User: The target is the protein-export chaperone SecB from Enterococcus.

Target sequence: MDTAPIYFQGYKINSIKYETSDTDVELTEDYKPEIEFGIDEKFEKGTVKITSVMNTANRQITITVSGVFKINKNYTDDKKEILNFLGLNGSAILLPYVRAIVSMLTTLDSNQAIVLPTINVMDLLNQE

Starting nanobody: QVQLQESGGGLVQAGGSLRLSCAASGGDTDFGAMAWFRQAPGKAREFAAGIYSYNGRTDYEDSVKGRFTISRDNAKNTMYLQMNSLKPEDTAVYYCAASKPWMYNTRLSRIKYDYWGKGTQVTVSS

Co-folded model of the target and the binder:
Amino acid sequence: MDTAPIYFQGYKINSIKYETSDTDVELTEDYKPEIEFGIDEKFEKGTVKITSVMNTANRQITITVSGVFKINKNYTDDKKEILNFLGLNGSAILLPYVRAIVSMLTTLDSNQAIVLPTINVMDLLNQE
Amino acid sequence: QVQLQESGGGLVQAGGSLRLSCAASGGDTDFGAMAWFRQAPGKAREFAAGIYSYNGRTDYEDSVKGRFTISRDNAKNTMYLQMNSLKPEDTAVYYCAASKPWMYNTRLSRIKYDYWGKGTQVTVSS
């Protein structure tokens, strides 16, 4: 298993804000999560944090999830390359969790879950 | 020691233009992102424009979008802010900022900028 640049170590939910309104809220037309990622000074650990804001019908949802990754120095020691893997692959690992959490939350007070659309992580990070 | 030096500020009449420069020197200038912040009298410092080093992607505060253009010359380690159609509310001290290459955020305004210049005054008279 030393063929991967990063190894997922787990995630946590940092915050959930779920608000309802008596009136309809503006629907989210273009789902674009905020993604923050970086590596520590010892080049041993990476973190990815995703903040998503979703507005639909009378619900406004903000969720923040973070993940921790072990950096495989045997794969590369180039910090820029590891940052690219964290941004692309790390985000791709975390986004399904955000999607699942939103789906579960939105079934609690309605009979239809919201399913977040898939996104092109490459386009979101503007990296090629 | 990384040093950021702003230049190009001054007094200009409303509707005019200025070009700010931020030269980076000393230490490791391999930044993740660079940005311009501004602080008007009595107000908090706010993001105006930013640029990522790796792909050149830019972002702007809504009130300057379409009037300001950020750019970078990698060979000279210099970032520029072209400010057109200036308004009195653009009067502020403009600060250059840069981040370490170890941190990235898809929102340029939310990046932790580690290095800061001392600022250059821009005054727009009516």

All structures and binding outcomes here are predictions, with no measurements behind them. Numbering each chain sequentially, what do the binder mutations Pro101Leu and Met103Gln in CDR3 do?

Advisor: Predicted binding is much stronger, and this variant becomes the current lead. Pro101 only grazes target Leu83, whereas Leu101 rests against target Glu41. Gln103, like the methionine, makes only light contact. Elsewhere, binder Asp30 gains a salt bridge to target Lys79 and binder Tyr54 settles against target Phe37 and Leu83, though binder Thr106 loses its hydrogen bonds to target Ile35. Removing proline may let the loop sit better, but neither mutation is tested alone.

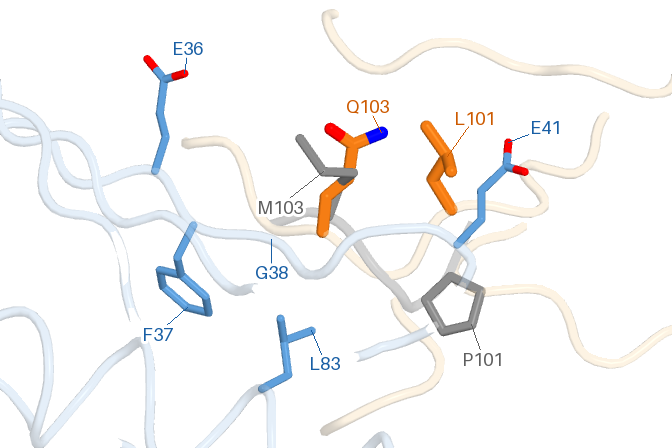
Pro101Leu and Met103Gln near target Glu36, Phe37, Gly38, Glu41 and Leu83, with old side chains gray, new ones orange and target residues blue. The close-ups each come from a single predicted structure, whose polar contacts are dashed; the text follows the consensus of the predictions, so the two can differ.

User: What about Tyr54Phe in CDR2, with Lys100Trp, Gln103Asn and Arg107Ser in CDR3?

Advisor: Predicted affinity is far lower than the current lead's. No reliable pose emerges, so the new contacts are unknown. Tryptophan cannot keep the salt bridge from binder Lys100 to target Glu41, which is one possible cost.

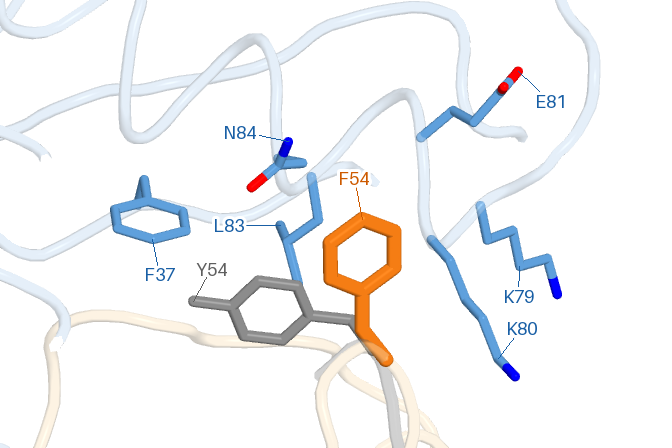
Tyr54Phe overlaid on the earlier pose, near target Phe37, Lys80, Leu83 and Asn84.

User: And Lys100Trp, Leu101Arg, Trp102Tyr and Gln103Asn together?

Advisor: This variant comes out far behind in the prediction. CDR3 slides along the target strand: Trp102 pairs its backbone with target Ile39, but Tyr102 pairs with Phe37. Arg101 finds a salt bridge to target Glu36, while the bridge to Glu41 goes and binder Tyr54 leaves target Phe37, Lys80 and Leu83. The shifted alignment apparently costs more than it gains.

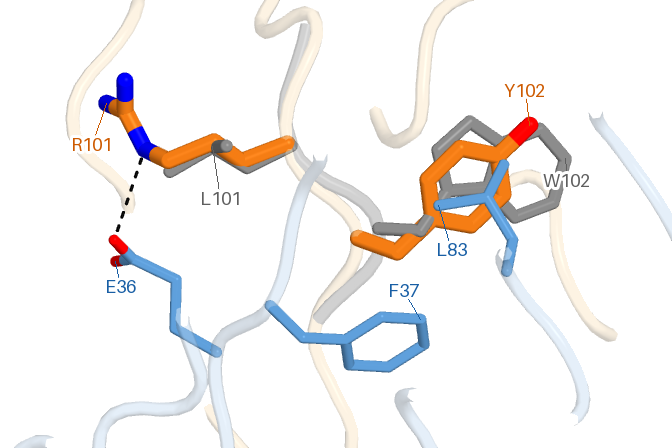
Trp102Tyr and Leu101Arg near target Glu36, Phe37 and Leu83, with the old binder overlaid on the new pose.

User: How do Ser53Gly, Arg57His, Tyr104Pro and Arg110Lys fare?

Advisor: Predicted binding is much weaker, and the binder cannot be placed with confidence. In the current lead, Tyr104 forms a backbone hydrogen bond with target Phe37, and Arg57 in CDR2 bonds to the backbone of target Leu125. Proline has no amide hydrogen and suits strand pairing poorly, making it a plausible cause.

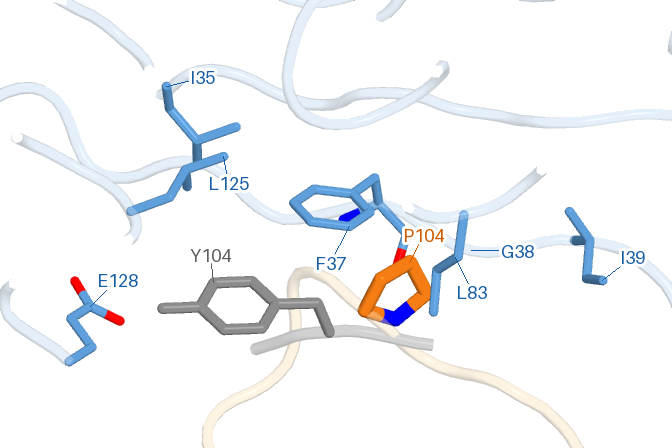
Tyr104Pro overlaid on the earlier pose, near target Ile35, Phe37, Leu83 and Leu125.

User: What happens with Trp102Thr, Gln103Phe, Tyr104Asn and Thr106His?

Advisor: Predicted affinity decreases sharply, with no dependable pose. Binder Trp102 normally lies against target Ile39, Lys79 and Lys80, and binder Tyr104 against target Phe37 and Leu125. Small polar side chains probably cannot cover those surfaces as the rings do.

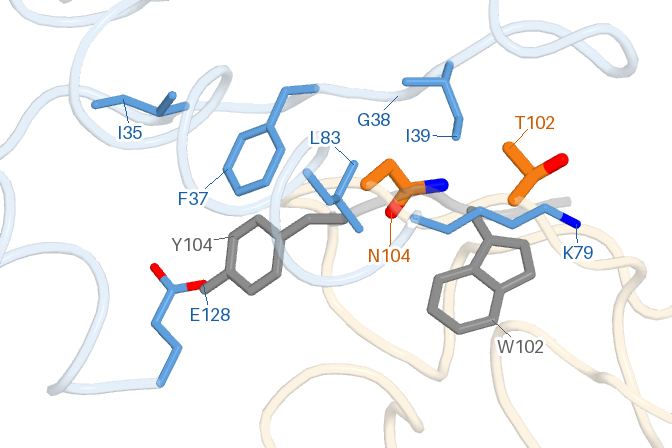
Trp102Thr and Tyr104Asn overlaid on the earlier pose, near target Phe37, Ile39, Lys79 and Leu83.

User: What about Ser53Thr, Leu101Phe, Gln103Pro and Thr106Leu?

Advisor: Predicted binding is greatly reduced, and the pose is uncertain. Apart from Leu101 on target Glu41, the replaced residues hardly engage the target, so their contacts explain little. A proline between binder Trp102 and Tyr104 might distort the paired backbone.

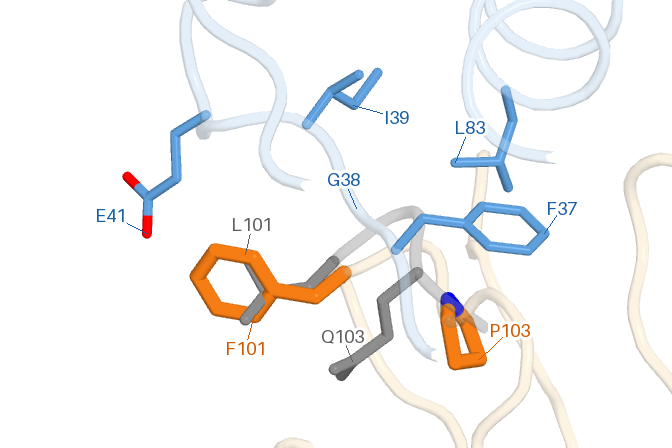
Leu101Phe and Gln103Pro overlaid on the earlier pose, near target Phe37, Gly38, Ile39 and Glu41.

User: And Tyr54Leu, Thr58Ile, Leu101Ile and Tyr104Arg?

Advisor: Predicted affinity is much lower. Leu54 keeps most of the tyrosine's contacts but misses target Asn84. Arg104 gives up target Phe37 and Leu125 for salt bridges with Glu34 and Glu36. The pose shifts, and binder Trp102 loses its backbone bond to target Ile39. The new charge pairs seem a poor substitute for the original strand pairing and nonpolar packing.

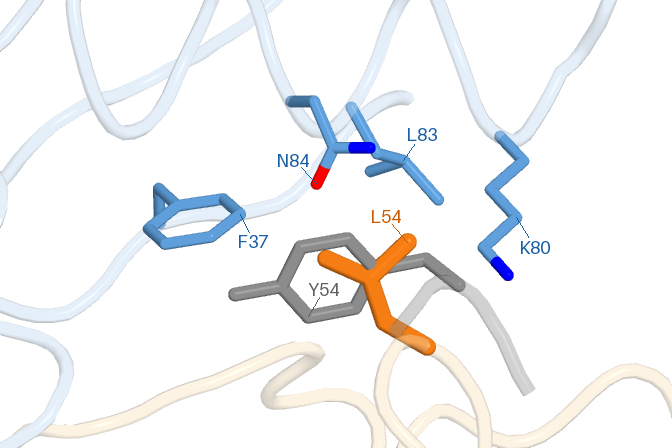
Tyr54Leu beside target Phe37, Lys80, Leu83 and Asn84.

User: What if Tyr104Arg comes with Tyr54Ser?

Advisor: The pair falls far behind the current lead in the prediction, without a trustworthy pose. Both binder tyrosines lean on target Phe37, so replacing them with charged and polar groups probably leaves that hydrophobic patch poorly covered.

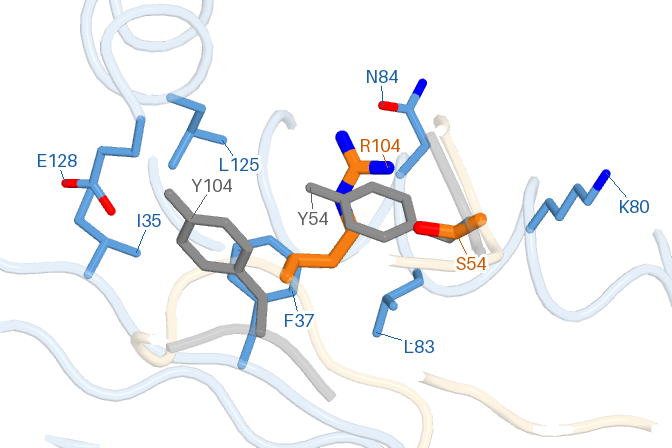
Tyr104Arg and Tyr54Ser overlaid on the earlier pose, near target Phe37, Leu83, Asn84 and Leu125.

User: And Tyr104Arg with Arg57Lys?

Advisor: Predicted binding is again much weaker, and the placement is unresolved. Lys57 retains the charge but may miss the backbone of target Leu125. Tyr104Arg recurs in these losses, which suggests that charge suits that position poorly, although the mutation is never isolated.

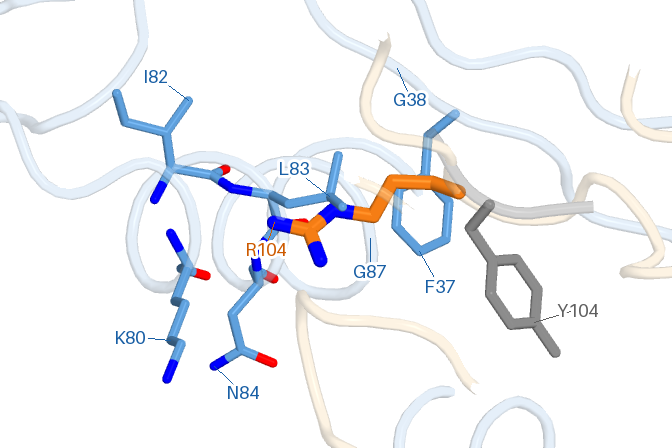
Tyr104Arg overlaid on the earlier pose, near target Phe37, Lys80, Leu83 and Asn84.

User: What do Tyr54Phe and Arg110His do?

Advisor: Predicted binding is essentially unchanged, so the current lead stays. Phe54 keeps the tyrosine's contacts with target Phe37, Lys80, Leu83 and Asn84, suggesting the hydroxyl is dispensable. His110 loses only a faint contact with target Glu34. The earlier loss involving Tyr54Phe therefore probably comes from its companion mutations.

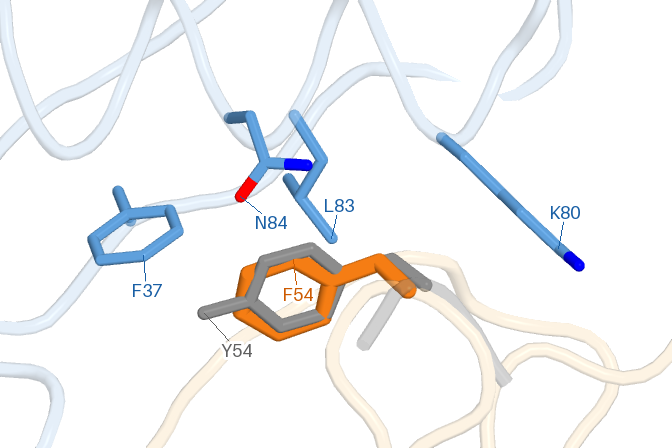
Tyr54Phe beside target Phe37, Lys80, Leu83 and Asn84.

User: How about Tyr54Gln, Thr58Arg, Tyr104Leu and Thr106Lys?

Advisor: There is a large decrease in predicted affinity, and no credible pose. Both rings bordering target Phe37 disappear. Leucine is hydrophobic but lacks a flat aromatic face, which may matter, though the other mutations obscure its effect.

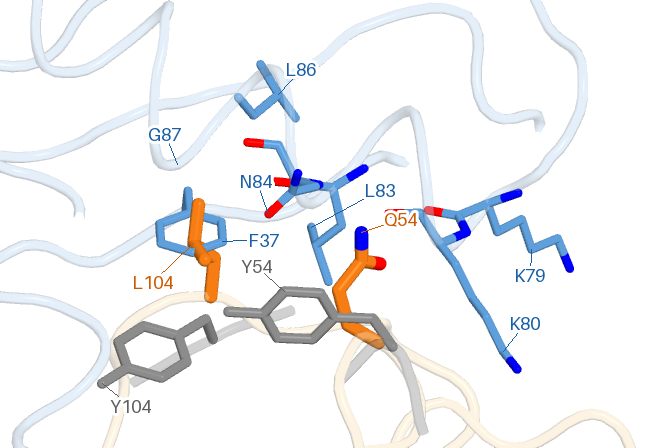
Tyr104Leu and Tyr54Gln overlaid on the earlier pose, near target Phe37, Lys80, Leu83 and Asn84.

User: And Tyr54Ala with Tyr104Pro?

Advisor: Predicted binding is far weaker, with the complex poorly defined. Ala54 is probably too short to span the gap between target Phe37 and the helix bearing Leu83, while Pro104 likely disrupts backbone pairing.

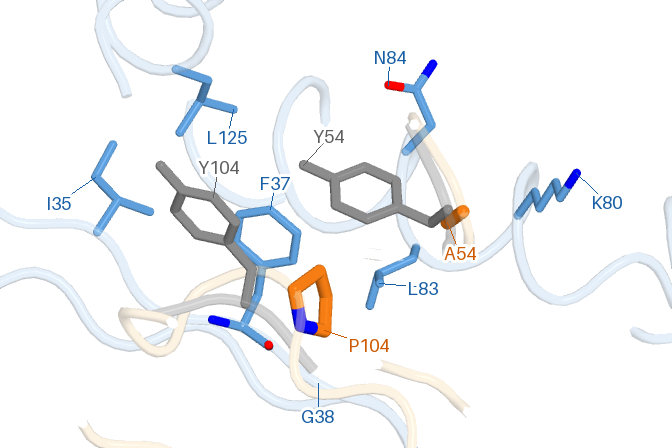
Tyr104Pro and Tyr54Ala overlaid on the earlier pose, near target Phe37, Leu83, Asn84 and Leu125.

User: What about Tyr104Phe, Asn105Thr, Thr106Lys and Lys112Arg, all in CDR3?

Advisor: Predicted affinity is higher, making this the current lead. Phe104 preserves the backbone bond and packing with target Phe37, though not the Leu125 contact. Thr105 stays against target Glu36 without the asparagine's hydrogen bond. Lys106 and Arg112, at positions that had no stable contact, form salt bridges with target Glu34 and Glu41 respectively. Matching these acidic residues while keeping the ring may explain the gain, but the credit belongs to the set.

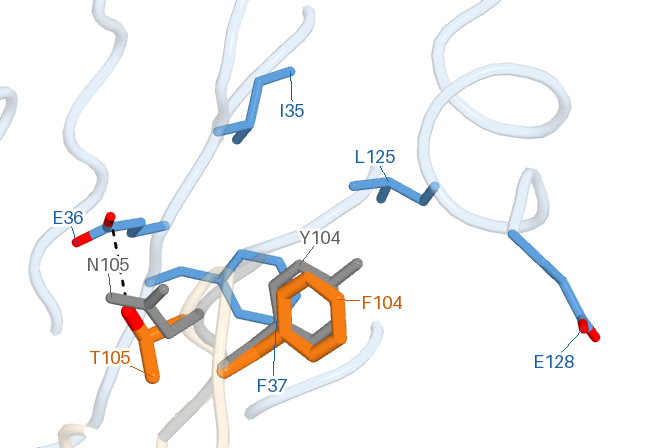
Tyr104Phe and Asn105Thr beside target Ile35, Glu36, Phe37 and Leu125.

User: From there, what do Arg57Thr and Trp102Gln do?

Advisor: They greatly reduce predicted binding and leave no reliable pose. Trp102 lies against target Lys79 and Lys80, whose long carbon chains suit a broad ring, and glutamine offers much less surface. Threonine may also be too short to replace Arg57's hydrogen bonds to the backbone of target Leu125 and Gln127.

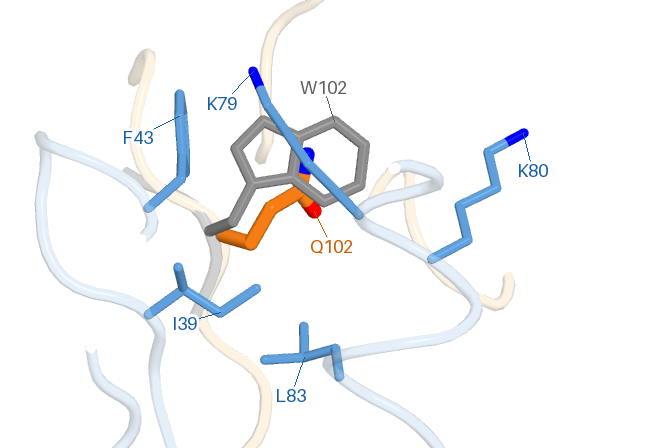
Trp102Gln overlaid on the earlier pose, near target Ile39, Phe43, Lys79, Lys80 and Leu83.

User: And Phe104Ala with Thr105Leu?

Advisor: In the prediction this variant lands far behind, its placement uncertain. Alanine removes the ring that meets target Phe37, and leucine puts a larger nonpolar group where threonine meets target Glu36. Either could contribute.

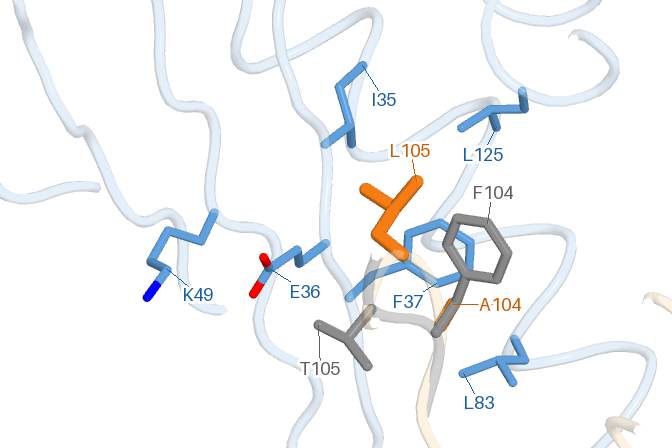
Phe104Ala and Thr105Leu overlaid on the earlier pose, near target Ile35, Glu36, Phe37 and Leu125.

User: How do Ser53Thr, Tyr54Val, Arg57Met and Thr105Ser fare?

Advisor: Predicted affinity is much lower. Val54 still reaches target Lys80 and Leu83 but loses Phe37 and Asn84. Met57 lacks arginine's hydrogen bonds and merely brushes target Leu125 and Asn126. Thr53 changes little, Ser105 gains a hydrogen bond to target Glu36, and binder Lys106 loses its bridge to target Glu34. The thinner CDR2 contact is a likely cause.

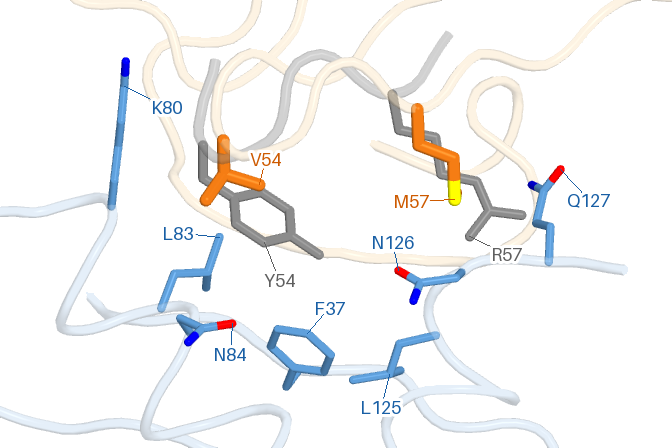
Tyr54Val and Arg57Met beside target Phe37, Lys80, Leu83, Asn84, Leu125 and Asn126.

User: What about Tyr54Phe with Arg57Tyr?

Advisor: Predicted binding is improved, and the variant becomes the current lead. Phe54 keeps the ring's contacts and adds a hydrogen bond from its backbone to target Asn84. Tyr57 trades arginine's hydrogen bonds for packing along target Leu125, Asn126 and Gln127. Binder Thr58 now hydrogen-bonds to target Gln127, while binder Lys106 lets go of target Glu34. Since Tyr54Phe looks neutral in an earlier pairing, Tyr57 may matter more, but it is not tested alone.

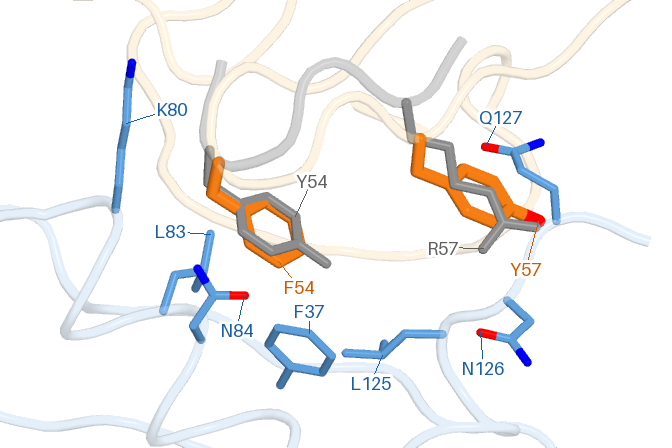
Tyr54Phe and Arg57Tyr beside target Phe37, Leu83, Asn84, Leu125, Asn126 and Gln127.

User: Which design is best overall, and what does this target want?

Advisor: The current lead is best, with predicted binding far stronger than the starting design's. It carries Tyr54Phe, Arg57Tyr, Pro101Leu, Met103Gln, Tyr104Phe, Asn105Thr, Thr106Lys and Lys112Arg.

Final sequence: QVQLQESGGGLVQAGGSLRLSCAASGGDTDFGAMAWFRQAPGKAREFAAGIYSFNGYTDYEDSVKGRFTISRDNAKNTMYLQMNSLKPEDTAVYYCAASKLWQFTKRLSRIRYDYWGKGTQVTVSS

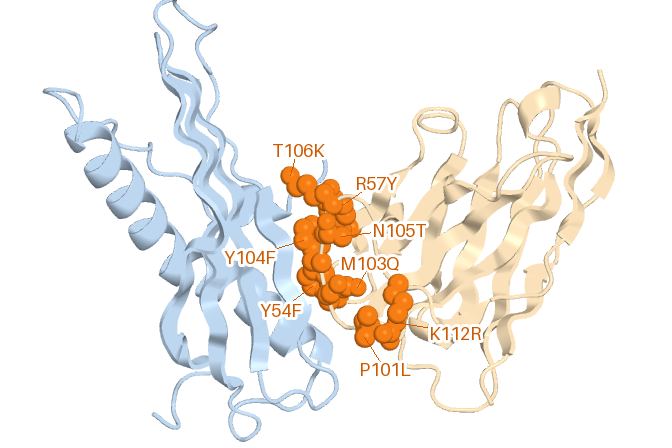
The whole final complex, with the target pale blue, the binder pale orange and side chains that differ from the start as orange spheres.

The predictions favor a CDR3 whose backbone pairs with target Ile39 and Phe37 through binder positions 102 and 104. They prefer tryptophan at 102, against target Lys79, Lys80 and Leu83, and phenylalanine or tyrosine at 104, against target Phe37 and Leu125. In CDR2, they favor either of those two rings at 54, spanning the target's strand and helix, and Tyr57 with Thr58 near target Gln127.

Around this core, they favor complementary polar groups, such as binder Asp30 opposite target Lys79 and binder Thr105 opposite target Glu36. Positive charges at binder 106 and 112 accompany a gain, but their salt bridges are not among the final design's main contacts.

Although every variant combines mutations, the pattern of predictions argues against proline in the paired stretch of CDR3, changes that slide it along the target strand, and small or charged replacements for the binder's rings at 54, 102 and 104.